# Mutating a nanobody against a Lachnospiraceae protein

The target was a 4'-phosphopantetheinyl transferase domain-containing protein from Lachnospiraceae.

Target sequence: MHQISIYSFRMDGKKTKGAVLQQAVESYCRKNGCGNPEDSAWEVRKTDKGKPFFVNQPGRYLSVTDSGRTRMIALGDCPVGIDLQLPETRGGKNRTREEQCLVLAGRWFHPEESCWIAGAADFQTENGRCARKSLQQINSGTDIFSDVTGRFFQVWTGKEAYVKYTGSGIDRDFSRISVMDPAFPAVLSWFAVRAEDREGREKNALLCVCTGETAEIHMQRTWKT

Starting nanobody, numbered sequentially along the chain: QVQLVESGGGVVQTGDSLMLSCTVSGHISSVNALGWFRQTPRKQREFVAAISLPDGSTIYGNSVKGRFTVSRDNAKNMVYLRMNSLKPEDTAVYFCAVALVYPRGGEYILIPLYWGQGTQVTVSS

Computed backbone of the complex, before any changes:
């Protein structure tokens, strides 16, 4: 079974993003016996679409995500995407937080996902019924995100993690594929984690990890930098 | 908490007109539609007509376009369905509903959230 290690860093301005990436590589190599972490083969570059990769570490993959003052880095032996969100969005000038999530879901997500976020069973178009009956359940490990806003961010992080996993797959057309479809072409795993907001306050946050097949996900200790 | 109470159902003949009313109480969001669905025996509920609150549009299912009219009285929190040129195929239980409404690709997607108890409309041949 493939293995993914998740490293978490509190970004307080003392270290650069590059420095914490190197720290994650060092910890990964120590744990997995991958040779010298200062070897130039661990140099990270980005594809034309912004996906990070190791210059010459075949079979090793990474993904990076930031939210608030928290940076998380996934390292592993299979392709991976991760997304971290602090679901702290408040309502706008004319809408509550929940209404804003519902507007965004209707604009960008698959109707099945919008139904689930709203707590509804089915949807219809004015020209006919379009509901699908076979939906996969999003992982219950995120029970603290059970309201409309939390369900919205579960779908959002799933789609973002998937886009990062593919690097060039489904373009930004979130409405055409549903993370709740049993035929979804990847594995999504959600975790409730602790992360720091922009004011340095520790909050519950949502992390999604996307892989091609089921992988062991190892949450490493959080470093203060 | 949203509550919906329909009235105005009954037995009529082919070609008749009928008007249904719905009293809506509770909080209605600016992202909702207010309207009507119906259910015939052995079928799932189908969309009939609604008013989209975000843009004020009226929305009609294909089977009722040109025959039915949905309207709202904001002051009284009432939603109406005027049904003209009734056919036996219009026989159903009619439900008032509050739904989410999204414009998508030149049509509307409706996600029903709350339902009334329904009122029977029977159209004799």
């Amino acid at each position: 079974m493939h293995q993914i290690s998740i490293y978490s860093f509190r970004m307080d301005g003392k270290k650069t993003k590059g420095a914490v990436l190197q720290q994650a590589v060092e910890s990964y190599c120590r744990k997995n016996g991958c040779g010298n972490p200062e070897d130039s083969a661990w140099e990270v570059r980005k594809t034309d679409k912004g996906k990070p990769f190791f210059v010459n570490q075949p079979g090793r993959y990474l993904s990076v995500t930031d939210s608030g003052r928290t940076r998380m880095i996934a390292l592993g032996d299979c392709p991976v995407g991760i997304d971290l969100q602090l679901p702290e969005t408040r309502g706008g000038k004319n809408r509550t937080r929940e209404e804003q999530c519902l507007v965004l879901a209707g604009r960008w997500f698959h109707p099945e996902e919008s139904c689930w976020i709203a707590g509804a069973a089915d949807f219809q178009t004015e020209n006919g019924r379009c509901a699908r009956k076979s939906l996969q359940q999003i992982n219950s490990g995120t029970d603290i995100f059970s309201d409309v806003t939390g369900r919205f961010f579960q779908v959002w992080t799933g789609k973002e993690a998937y886009v990062k996993y593919t690097g060039s797959g489904i373009d930004r057309d979130f409405s055409r594929i549903s993370v709740m479809d049993p035929a979804f072409p990847a594995v999504l795993s959600w975790f409730a984690v602790r992360a720091e907001d922009r004011e340095g306050r520790e909050k519950n946050a949502l992390l999604c990890v996307c892989t091609g097949e089921t992988a062991e996900i190892h949450m490493q200790r959080t470093w203060k930098t | 908490q949203v509550q919906l109470v329909e009235s105005g159902g009954g037995v009529v003949q082919t070609g008749d007109s009928l008007m249904l009313s719905c009293t809506v109480s509770g909080h209605i969001s600016s992202v909702n539609a207010l309207g009507w669905f119906r259910q015939t025996p052995r079928k799932q509920r189908e969309f009939v007509a609604a008013i989209s609150l975000p843009d004020g549009s009226t929305i009609y299912g294909n089977s009722v376009k040109g025959r039915f009219t949905v309207s709202r009285d904001n002051a009284k929190n009432m939603v109406y369905l005027r049904m003209n040129s009734l056919k036996p195929e219009d026989t159903a239980v009619y439900f008032c509903a509050v739904a989410l409404v999204y414009p998508r690709g030149g049509e509307y997607i409706l996600i029903p959230l709350y339902w009334g108890q329904g009122t029977q409309v029977t159209v004799s041949s």

All structures and binding outcomes here were predicted computationally, and none was measured in an experiment.

1. Mutating the nanobody's Pro54 to Ser, Tyr108 to Arg, Ile109 to Val and Leu110 to Phe was computed to be strongly unfavorable. In CDR3, Tyr108 and Leu110 had formed backbone hydrogen bonds with target Glu126 and Gln124, while Ile109 lay against target Pro111 and Phe123. The variant could not be placed reliably, and the starting nanobody remained the working design.

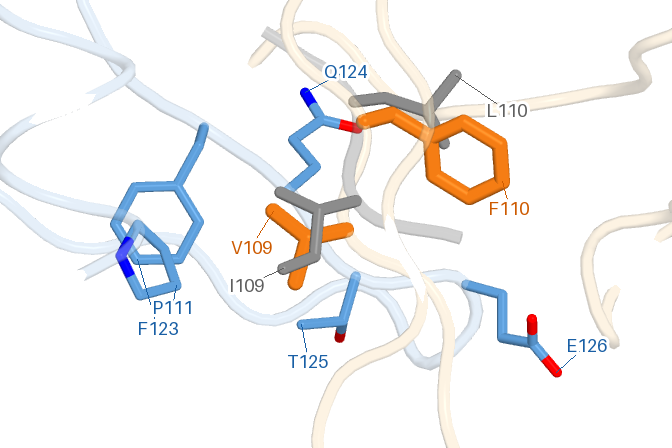
Leu110 to Phe and Ile109 to Val near target Pro111, Phe123 and Gln124, with old side chains gray, new ones orange and target residues blue. Each close-up shows one of several predicted models, with close polar atoms joined by dashes; the text goes by what most predictions agree on, which may be fewer bonds.

2. Leu110 to Tyr, alone, scored below the working design. The backbone bond to target Gln124 needed no particular side chain in principle, so the larger phenol may have fitted poorly, although the new binding geometry was too uncertain to tell.

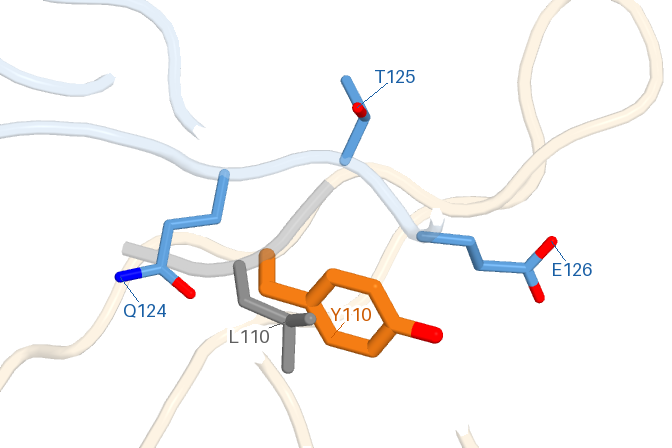
Leu110 to Tyr beside target Gln124, Thr125 and Glu126.

3. With Ile111 to Thr, predicted affinity was much lower. This CDR3 isoleucine had nestled against target Ser114, Cys115 and Phe123. No dependable complex emerged, but the smaller, more polar threonine probably covered that patch less well.

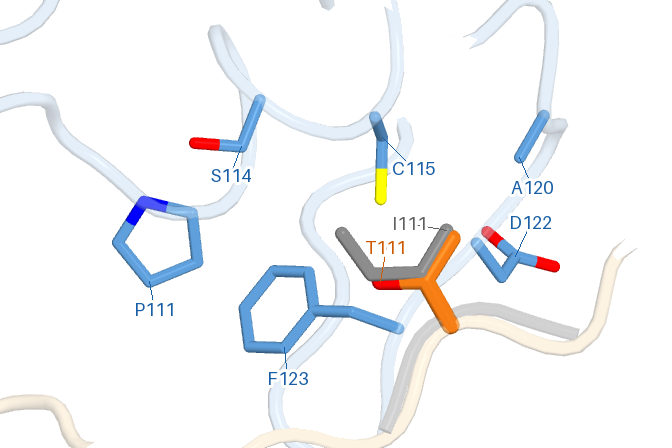
Ile111 to Thr, overlaid on the earlier pose, with target Ser114, Cys115 and Phe123.

4. Ile111 to His scored far below the working design, and its placement was unresolved. Histidine offered more bulk than threonine but as a flat, polar ring, suggesting that the patch preferred an aliphatic side chain.

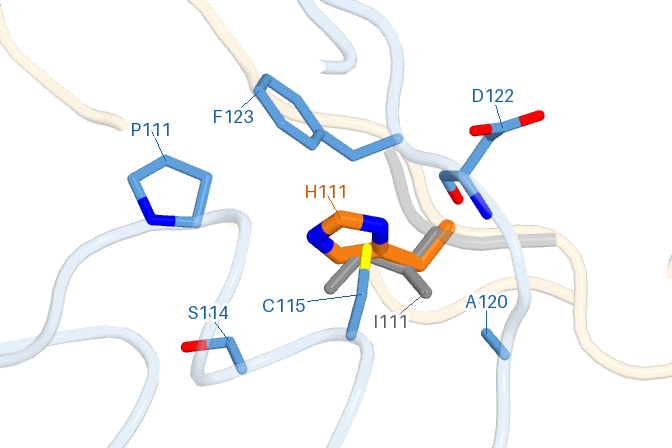
Ile111 to His, superimposed on the earlier pose, near target Ser114, Cys115 and Phe123.

5. Combining Ser30 to Asp, Tyr102 to Lys, Tyr108 to Arg and Leu113 to Phe was computed to be highly unfavorable. Tyr102 in CDR3 had rested on target Gly106 and hydrogen-bonded to the backbone of target Leu102. Exchanging two rings for flexible, charged chains may have hurt, but there was no trustworthy model of the new contacts.

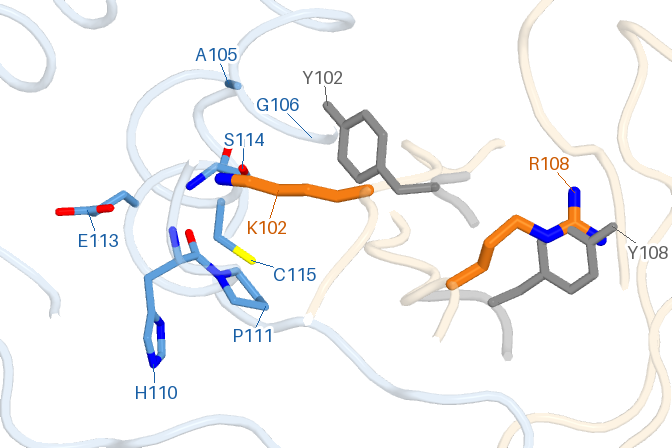
Tyr108 to Arg and Tyr102 to Lys on the earlier pose, with target Gly106, Pro111 and Ser114.

6. A variant carrying His27 to Ser, Ser30 to Gly, Arg104 to Lys and Tyr108 to Phe had lower predicted affinity. His27 had grazed target Glu99, and Arg104 had met target Pro111 while hydrogen-bonding to the backbone of target Phe109. Lysine preserved the charge, but whether it kept those contacts was unclear.

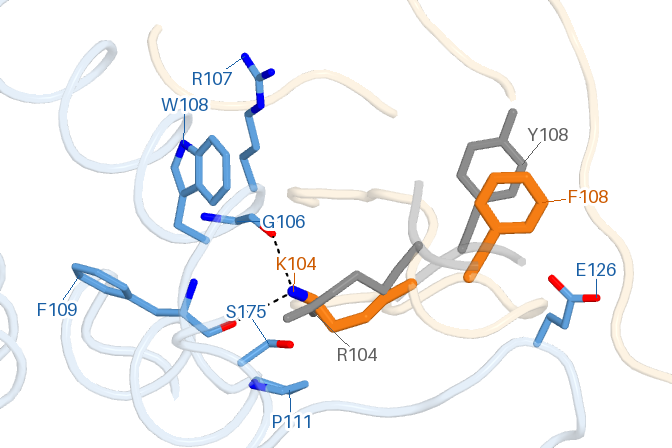
Arg104 to Lys and Tyr108 to Phe with target Phe109, Pro111 and Glu126.

7. Ser29 to Ala, Leu100 to Gly, Tyr102 to Leu and Leu113 to Met together scored far below the working design. They removed the hydroxyl of Ser29, a hydrogen-bond partner of target Glu99, and the side chain with which Leu100 had touched target Leu102. Either loss could have contributed, as could losing Tyr102; the variant found no convincing position.

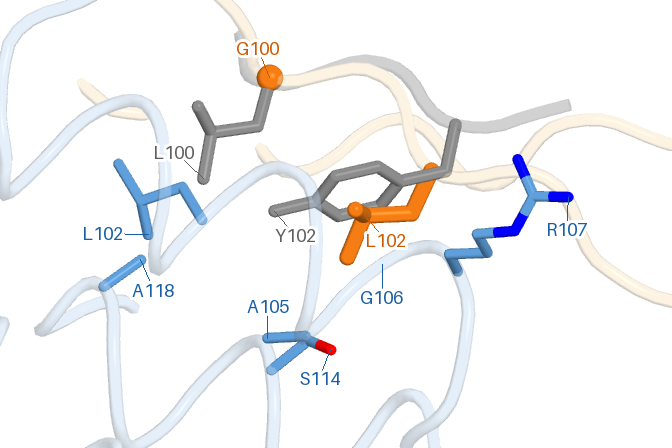
Tyr102 to Leu and Leu100 to Gly, laid over the earlier pose, near target Leu102 and Gly106.

8. Predicted affinity was far lower after Ser29 to Arg, Ser30 to Tyr, Arg104 to Leu and Tyr108 to Arg. Three of the replaced residues had hydrogen-bonded to target Glu99, Phe109 and Glu126. Putting arginines at positions facing glutamates might have seemed complementary, but no reliable structure supported salt bridges.

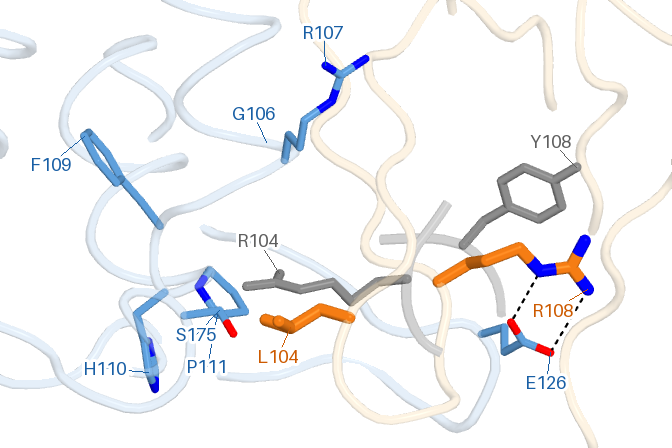
Arg104 to Leu and Tyr108 to Arg with target Phe109, Pro111 and Glu126.

9. Tyr108 to Phe by itself was computed to be strongly unfavorable, leaving the binding mode uncertain. Only a hydroxyl was removed, and the earlier backbone-mediated bonds with target Glu126 did not readily explain so large a drop. Variant 6 had included this mutation and suffered less, so its cost appeared to depend on context.

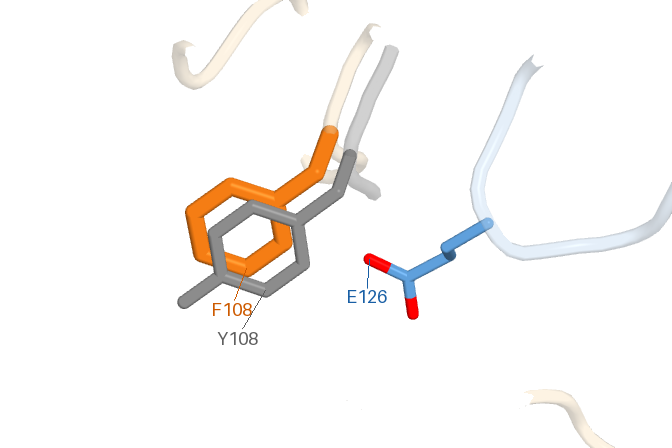
Tyr108 to Phe beside target Glu126.

10. Tyr108 to His, Ile109 to Thr, Leu110 to Asn and Leu113 to Ser scored far below the working design. The CDR3 stretch that had run along target Phe123 to Glu126 became much more polar. It plausibly lost hydrophobic packing or its shape, though its new contacts could not be assigned.

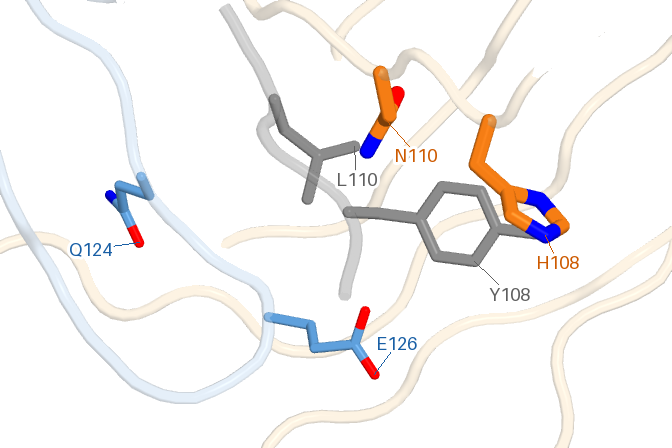
Tyr108 to His and Leu110 to Asn, overlaid on the earlier pose, with target Gln124 and Glu126.

11. Arg104 to Trp was computed to be favorable. This CDR3 position gave up its hydrogen bond to the backbone of target Phe109, stayed against target Pro111 and reached target Ser175. Aromatic rings pack well against proline, which may have outweighed the lost bond. This variant became the working design.

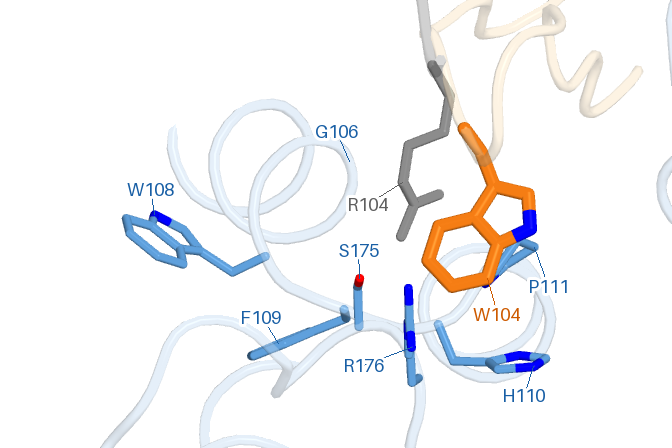
Arg104 to Trp among target Phe109, Pro111 and Ser175.

12. Asn32 to Tyr scored above the working design and was kept alongside Trp104. The CDR1 asparagine had made no consistent contact, whereas tyrosine brushed target Leu102, and neighboring Val31 gained packing against target Glu99. The benefit may therefore have come partly from how the loop settled.

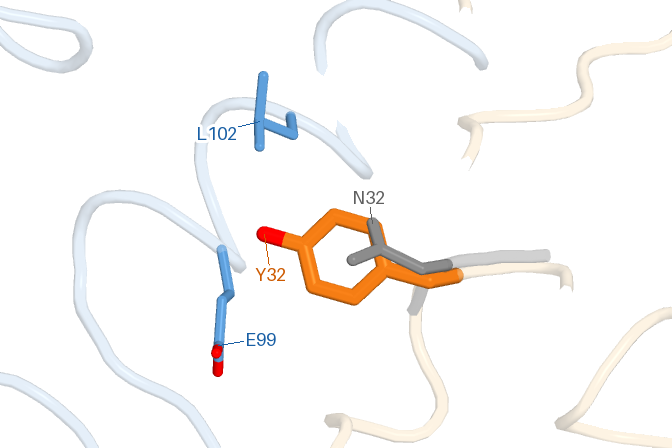
Asn32 to Tyr near target Glu99 and Leu102.

13. With Ser29 to Gly, Tyr102 to Arg, Tyr108 to Asp and Leu110 to Phe, predicted affinity was much lower. Gly29 lost the hydrogen bond to target Glu99, Asp108 put a negative charge beside target Glu126, and Ile109 lost contact with target Pro111. These changes probably outweighed Arg102's new hydrogen bonds to target Gly106, Phe109 and Ser114. Phe110 retained leucine's contacts, and none of the mutations was kept.

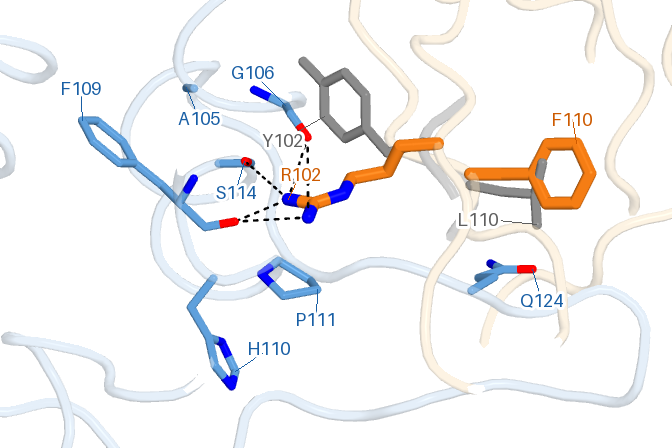
Tyr102 to Arg and Leu110 to Phe with target Gly106, Phe109, Ser114 and Gln124.

14. Trp104 to Ile scored below the working design, so tryptophan stayed. Both residues leaned on target Pro111, leaving the difference unexplained by contacts, although the broad indole may have covered the proline better.

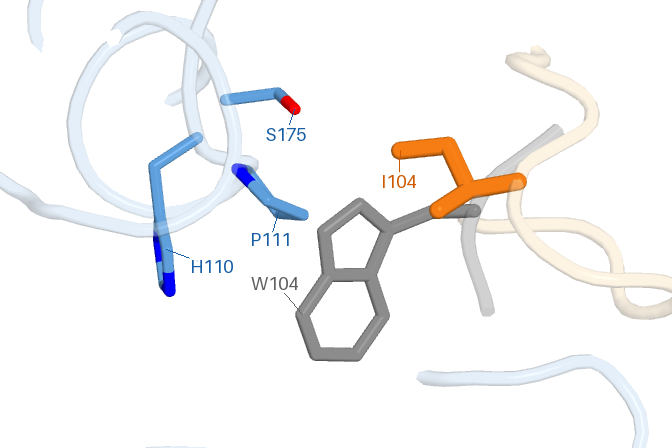
Trp104 to Ile beside target His110, Pro111 and Ser175.

15. Val31 to Ile, Pro54 to Ala, Tyr102 to Asn and Pro103 to Arg gave higher predicted affinity and were carried forward. Ile31 kept valine's contacts with target Arg95, Glu99 and Val103 and added Leu102, while Trp104 gained a hydrogen bond to the backbone of target Ser175. Asn102 remained on target Gly106 but lost tyrosine's contacts with target Leu102 and Ser114. Arg103 only skimmed target Gly106, and Ala54 in CDR2 made no lasting contact. No single mutation could be credited.

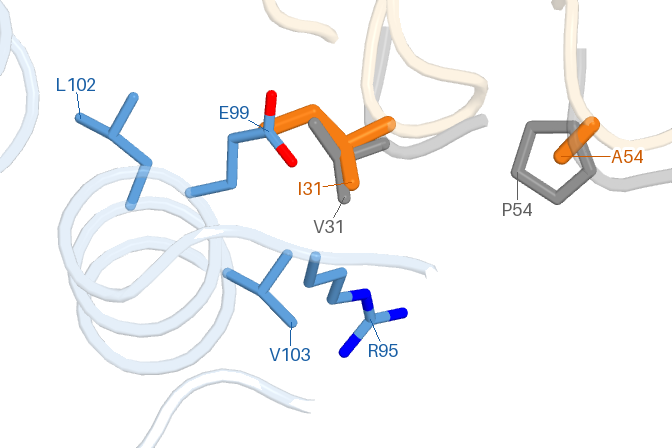
Val31 to Ile and Pro54 to Ala, with target Arg95, Glu99, Leu102 and Val103.

Variant 15 was the best overall, scoring far above the start with a confidently modelled interface. It differed from the starting nanobody in carrying Ile31, Tyr32, Ala54, Asn102, Arg103 and Trp104.

Final sequence: QVQLVESGGGVVQTGDSLMLSCTVSGHISSIYALGWFRQTPRKQREFVAAISLADGSTIYGNSVKGRFTVSRDNAKNMVYLRMNSLKPEDTAVYFCAVALVNRWGGEYILIPLYWGQGTQVTVSS

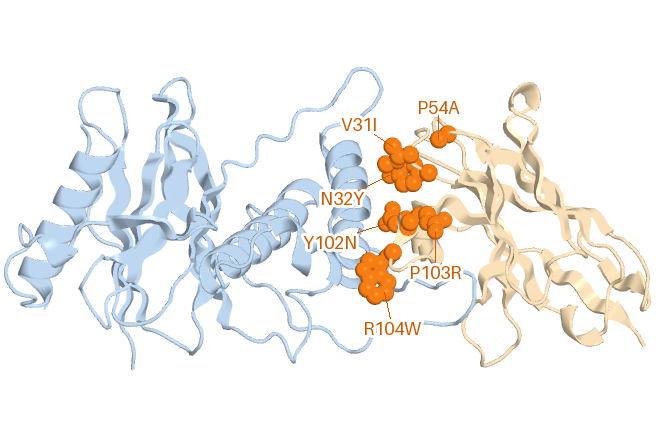
The final complex, with the target pale blue, the nanobody pale orange and mutated side chains as orange spheres.

The predictions favored a binder that kept Tyr108 and Leu110 paired through their backbones with target Glu126 and Gln124, supported by framework Phe37, Arg45 and Phe47. They favored aliphatic side chains at binder positions 109 and 111, facing target Pro111, Phe123, Ser114 and Cys115, and tryptophan over arginine or isoleucine at position 104. Along the target helix bearing Glu99 and Leu102, the preferred binder offered hydrogen-bonding Ser29, hydrophobic Ile31 and Leu100, and aromatic Tyr32. The predictions argued against polar residues at binder position 111, tyrosine at 110 and replacing Tyr108, although only phenylalanine was tested alone there.